User: How does a nanobody grip a helical surface where small hydrophobic patches lie among acidic side chains? The target is a 2'-5' RNA ligase family protein from Microbacteriaceae.

Target: MKHMVIVAPLEPLTVGESFVVPKFPLHMTLLPPFRVECDWLELSAVVEAIADGTGCLVVDVVGQEGFGPGGGIMVSLVRATDSLLNVHLGLTEALRPLGWTAQEADYNGSGFRPHITGNNEEQVLRGQHFILGEMAIVEMLDLPTVRATYQLSGEGGPTE

Starting nanobody: QVQLVESGGGLAKPGGSLRLSCVATGTISNIVAMGWYRQAPGKDRELVAEITRGGRTNYADSVKGRFTISRDDAKNAVYLQMSDLKSEDTAVYYCNILTVSGNPVFGTFEFYWGQGTRVTVSS

In silico complex, binder last:
Amino acid sequence: MKHMVIVAPLEPLTVGESFVVPKFPLHMTLLPPFRVECDWLELSAVVEAIADGTGCLVVDVVGQEGFGPGGGIMVSLVRATDSLLNVHLGLTEALRPLGWTAQEADYNGSGFRPHITGNNEEQVLRGQHFILGEMAIVEMLDLPTVRATYQLSGEGGPTE
Amino acid sequence: QVQLVESGGGLAKPGGSLRLSCVATGTISNIVAMGWYRQAPGKDRELVAEITRGGRTNYADSVKGRFTISRDDAKNAVYLQMSDLKSEDTAVYYCNILTVSGNPVFGTFEFYWGQGTRVTVSS
């Protein structure tokens, strides 16, 4: 059993790529760090199916805030649309029968706060608008490593 | 409601080949992944190969380069071409499918298992 996170990156990721944390590419977290009690292929197949049912995600940056202990992790807050909340909840509900457990329960469900985390080189600011077309599973090893990427190709677009 | 019919198992010599087939029948809404697992006597069940609706494939390291998974969506079928068989491949092979009802964001995921087909590789 391994810790994972599911993200929508601002730029396409490459499977097998690893990053030191301060240089991890800009992304919006869809499912905060979690564990499952299932085989990789069970996890991967469920996430791929959800990605196939999810259209591109519209991201509107609405502010900035410090997250984490002491507020030291600066993030850009994203407008919490129904589309973003639905994909988050869809992931948690689909993975629950597979033994899904959150590392930090406060950031899931009603506590889910969509945001983009800056890195040492890049940040996004209030008023910026993005359309994200990819979802990825990142394994939280000593270095976060991209395990899978999926295109968001579904029909249930953000404005439905 | 969903039935998996496996075939193609049997006896093979080392270095030989077998082709396993599995056909899903019944009320099938949306198959999003299909695969093969195996269980040798006294061992845990292990993944052999899986293929998703999008065509993504994964293989156990022990069979990479020797086994090939494929699917035929029109027949709701999955196949495992086994080549260069070894005695360590002796096991009962189980077909597995994953389905979802409706839109995957809101639907229910279910796994279905076949009853298994025996593969014996004897020197």

Reply: It has to cover the nonpolar patches while leaving the carboxylates water or polar partners. Here, CDR3 residues P104, F109 and F111 cover target residues including V46, A49 and L98, while T52 and R56 of CDR2 engage target E48. Numbering runs sequentially along each chain, without an antibody scheme. All structures and effects on binding are computed predictions, not measurements.

User: What does V32->M + L98->W + F111->D do to the binder?

Reply: Predicted affinity decreases. In the parent sequence, these positions touch target A49, A45 and E42/L98, respectively. The mutant cannot be placed reliably, so crowding by tryptophan and repulsion between aspartate and E42 are only possibilities.

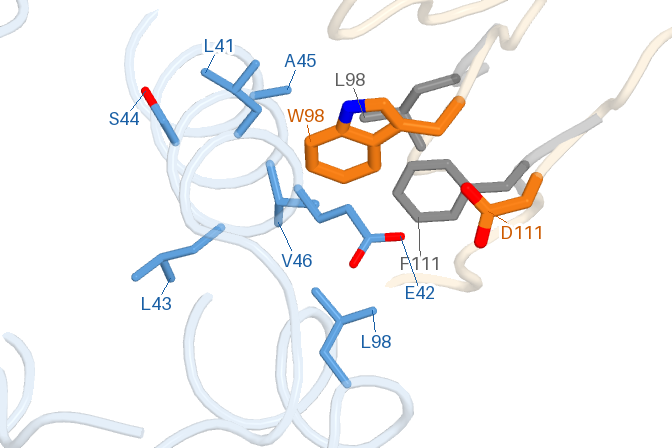
L98->W and F111->D are overlaid on the parent pose near target E42, A45 and L98, with old side chains gray, new ones orange and target residues blue. In every panel, a dashed line is a polar contact in that particular model; some don't hold up in repeat predictions, and the text doesn't count them.

User: And P104->M?

Reply: It is predicted to bind more weakly. Proline rests against target A49, I50 and G53, whereas methionine leaves the binding geometry uncertain. The rigid ring may help shape CDR3.

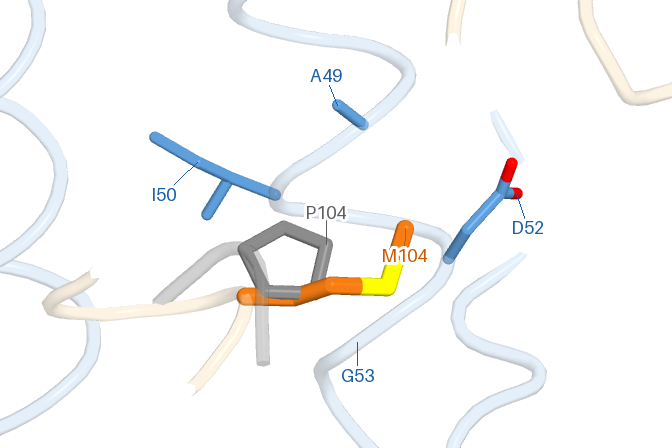
P104->M is shown with target A49, I50 and G53.

User: What about P104->T?

Reply: This too is predicted to be harmful, with no dependable arrangement replacing proline's contacts. Since a short polar residue and a long nonpolar one both fall short, proline's shape probably matters.

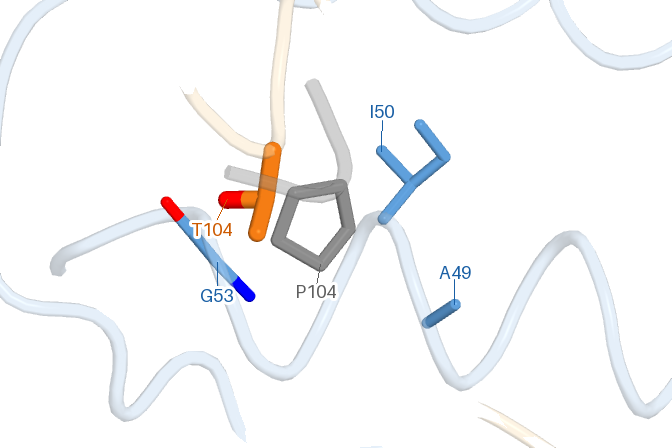
P104->T appears beside target A49, I50 and G53.

User: How does binder L98->F fare?

Reply: The mutant is predicted to bind worse. Leucine meets target A45, and although phenylalanine's placement is unresolved, an aromatic ring may be too bulky there.

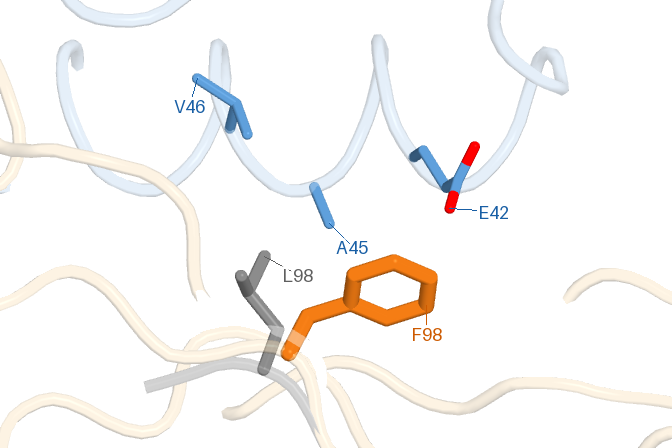
L98->F is overlaid on the parent pose by target E42, A45 and V46.

User: And L98->F + F109->L + F111->V?

Reply: Together they are predicted to diminish binding. They remove the rings covering target V46, A49, I50 and A94, and target E42 and L98, and no clear pose emerges. Lost coverage is plausible, but L98->F is already unfavorable alone.

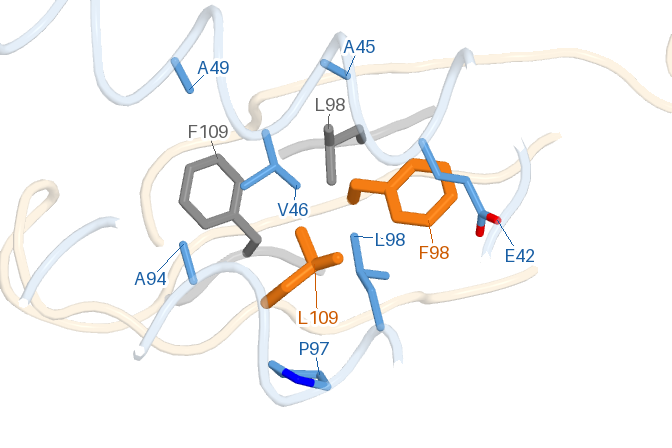
F109->L and L98->F are shown with target A45, V46, A49 and A94.

User: What about V32->I + N103->P + F109->Y?

Reply: Predicted affinity decreases, so the starting design remains the parent sequence. Binder V32 and F109 share target A49, while N103 grazes target G53. Without a trustworthy mutant structure, the contacts cannot single out a cause.

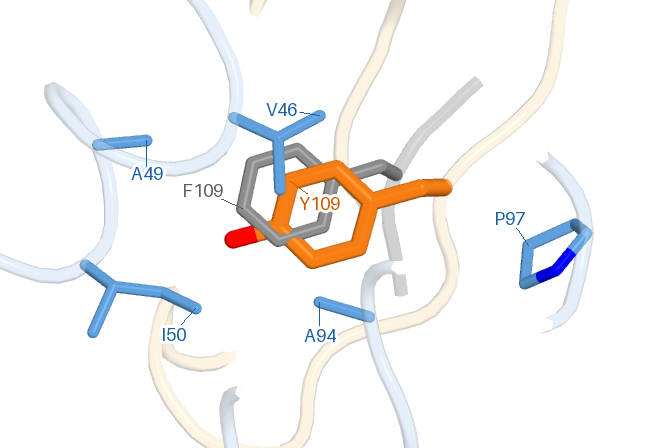
F109->Y appears among target V46, A49, I50 and A94.

User: What happens with G54->N?

Reply: It is predicted to bind more tightly and becomes the parent sequence. This CDR2 glycine hardly reaches target E48, whereas asparagine hydrogen-bonds to E48 and D52. Its amide can donate to carboxylates, a likely reason for the gain. Binder V105 also picks up target G53.

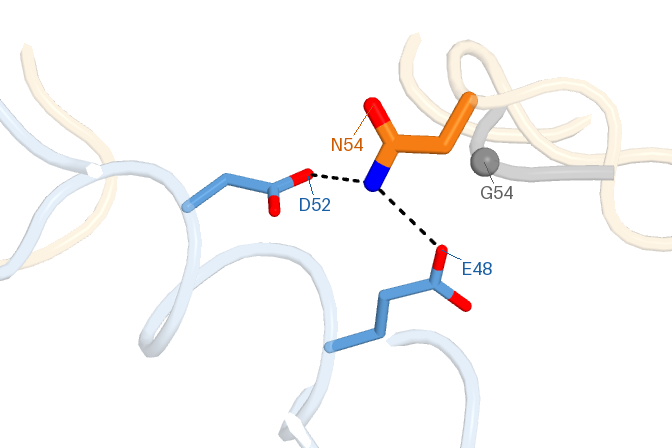
G54->N is shown with target E48 and D52.

User: And N54->R + L98->A + T108->I?

Reply: Predicted affinity increases, and all three edits carry forward. R54 forms a salt bridge with target D52 and a hydrogen bond to S153. A98 only brushes target L41 and A45, and position 108 has no lasting contact before or after.

The binder also shifts. Its A33 gains target L41 and A45, its Y37 trades a hydrogen bond to target E42 for packing against D39, and its L47 and N58 leave L41. A smaller residue at 98 may permit this movement, but no edit is isolated.

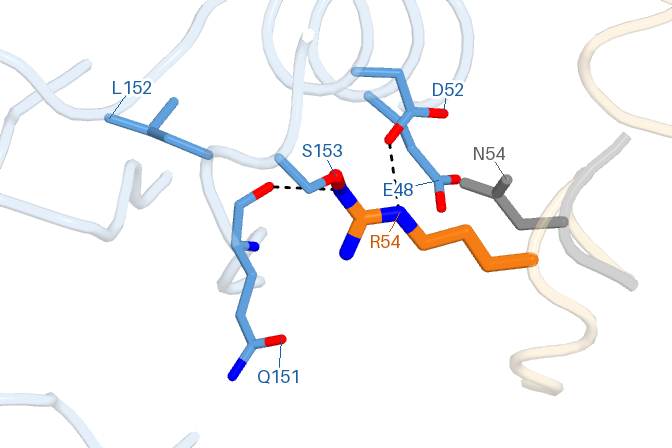
N54->R appears near target E48, D52 and S153.

User: What does F111->Y do?

Reply: It is predicted to bind far worse. Phenylalanine lies against target E42 and L98, and with tyrosine no reliable pose remains. The site may lack room or a partner for the added hydroxyl.

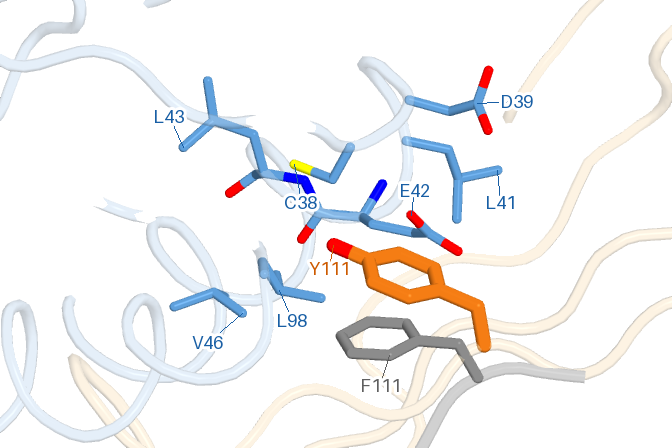
F111->Y is overlaid on the parent pose near target E42, V46 and L98.

User: How about E50->N + R53->F + V105->L?

Reply: Predicted affinity decreases sharply. Position 50 exchanges a hydrogen bond to target W40 for contact with L41, position 53 loses its salt bridge to target D52, and position 105 moves from target G53 and N86 to V87. Binder A33 loses its packing and Y37 its bond to the target L41 backbone. New packing elsewhere apparently cannot compensate, though the blame cannot be divided.

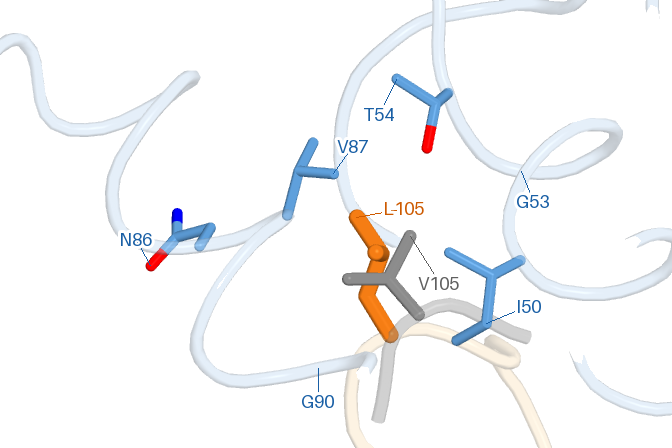
V105->L is shown with target G53, N86 and V87.

User: And A33->K + R53->K + F106->Y?

Reply: This mutant is predicted to bind much more weakly. K33 keeps alanine's contacts, adding a hydrogen bond to target S44 and a salt bridge to E48. However, binder T52 loses its bond to E48, K53 lets go of target D52, and Y106 swaps packing for a hydrogen bond to target N86. New polar contacts may cost more than they return when others are displaced.

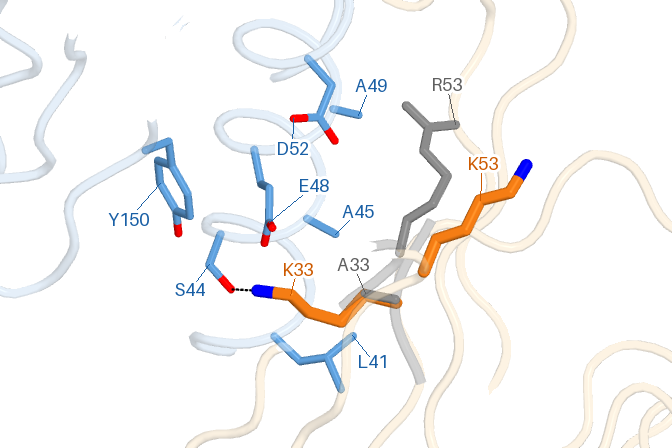
A33->K and R53->K appear with target L41, S44, E48 and D52.

User: What about T52->W?

Reply: The edit is predicted to be harmful. Tryptophan preserves threonine's hydrogen bond and packing with target E48, while binder A33 loses target A45. Its bulk may disturb the fit nearby.

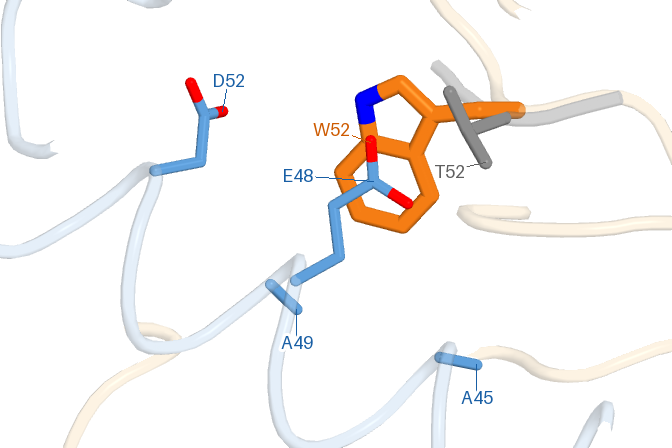
T52->W is shown beside target A45, E48 and D52.

User: And F106->Y alone?

Reply: It is predicted to diminish binding, though less than the triple mutant containing it. Phenylalanine covers target N86, L89 and G90, while tyrosine instead hydrogen-bonds to N86, and binder V105 loses target G53. This helix seems to prefer nonpolar coverage.

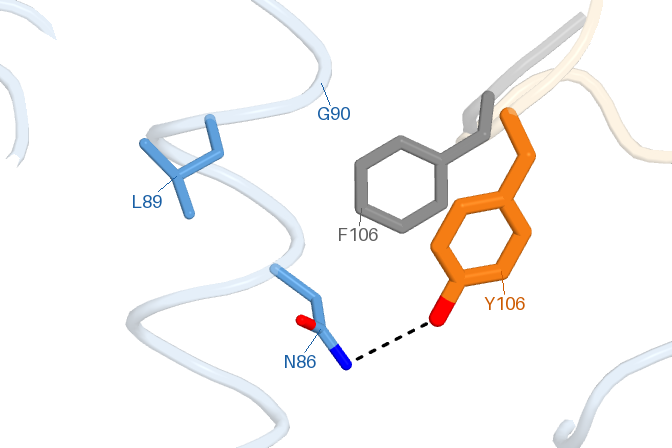
F106->Y appears against target N86, L89 and G90.

User: How does T52->S fare?

Reply: It is predicted to boost binding and joins the parent sequence. Serine keeps the hydrogen bond to target E48 without threonine's packing, and target A45 passes from binder A33 to V32. Since serine, threonine and tryptophan all make that bond, smaller size is the likelier advantage.

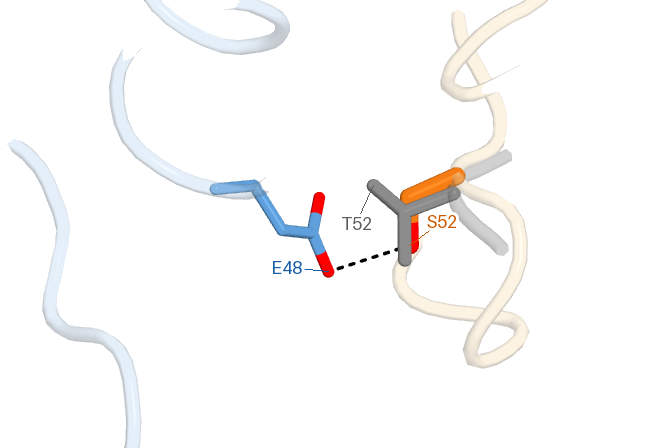
T52->S is shown with target E48.

User: What about V105->I?

Reply: It is predicted to be harmless but no improvement, so valine stays. Both residues touch target G53 and N86, and binder P104 loses target A49. The extra carbon seems to add little.

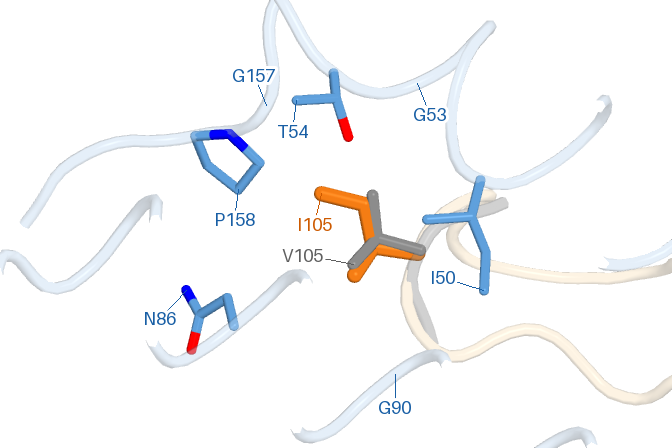
V105->I appears near target I50, G53 and N86.

User: And N96->E?

Reply: This mutant is predicted to bind better and becomes the parent sequence. At the base of CDR3, glutamate retains asparagine's contact with target L41 and adds E42, while binder P104 loses target A49. It also sits near the negative charges of target D39 and E42, which should repel it. Added packing may help, but the contacts do not fully explain the gain.

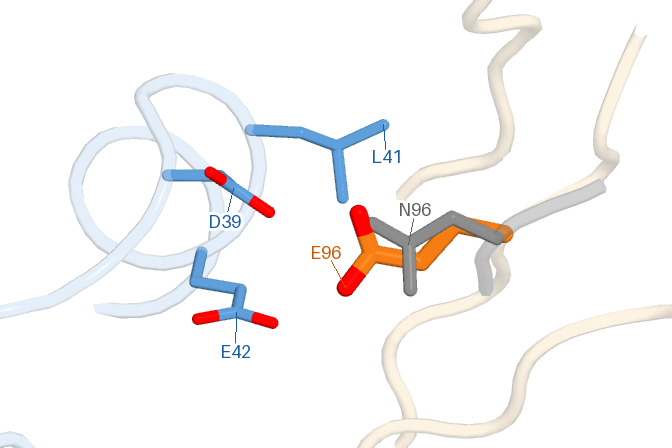
N96->E is shown with target D39, L41 and E42.

User: What does R54->Y do?

Reply: Predicted affinity is about unchanged, and arginine stays. Tyrosine gives up the salt bridge to target D52 and merely skims E48, G156 and P158. Binder P104 regains target A49 as V32 loses target A45. That bridge therefore appears dispensable.

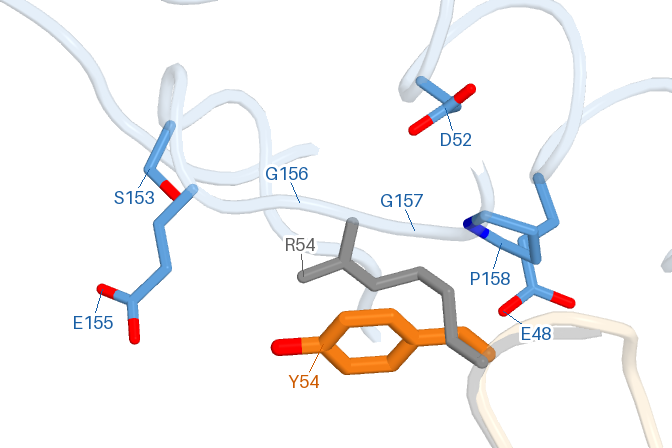
R54->Y appears among target E48, D52, G156 and P158.

User: Which design comes out best, and what does this target want?

Reply: The best carries T52->S + G54->R + N96->E + L98->A + T108->I and is predicted to bind far more tightly than the start.

Its sequence: QVQLVESGGGLAKPGGSLRLSCVATGTISNIVAMGWYRQAPGKDRELVAEISRRGRTNYADSVKGRFTISRDDAKNAVYLQMSDLKSEDTAVYYCEIATVSGNPVFGIFEFYWGQGTRVTVSS

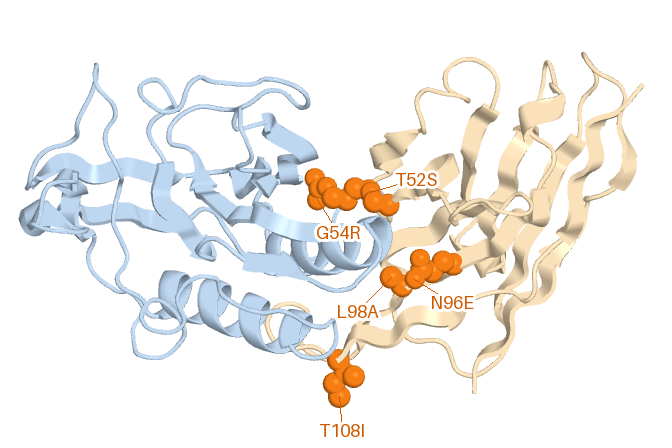
The whole complex shows the target in pale blue and the binder in pale orange, with side chains that differ from the start as orange spheres.

The predictions favor nonpolar CDR3 side chains over the target helices: F106 on N86, L89 and G90, F109 on V46, A49 and A94, and F111 on E42 and L98. They also favor proline at binder position 104 and accept valine or isoleucine at 105.

Facing target E48 and D52, the preferred CDR2 has a small hydrogen-bond donor at 52 and retains R53 and R56, though neither arginine is tested alone. Position 54 takes arginine or tyrosine. Near target L41, the preferred binder has alanine at 33 and 98, on evidence from combined edits, and glutamate at 96 despite the neighboring acids.

The predictions argue against tyrosine at binder positions 106 and 111, aromatic bulk at 52 and 98, and giving up established packing for an extra hydrogen bond.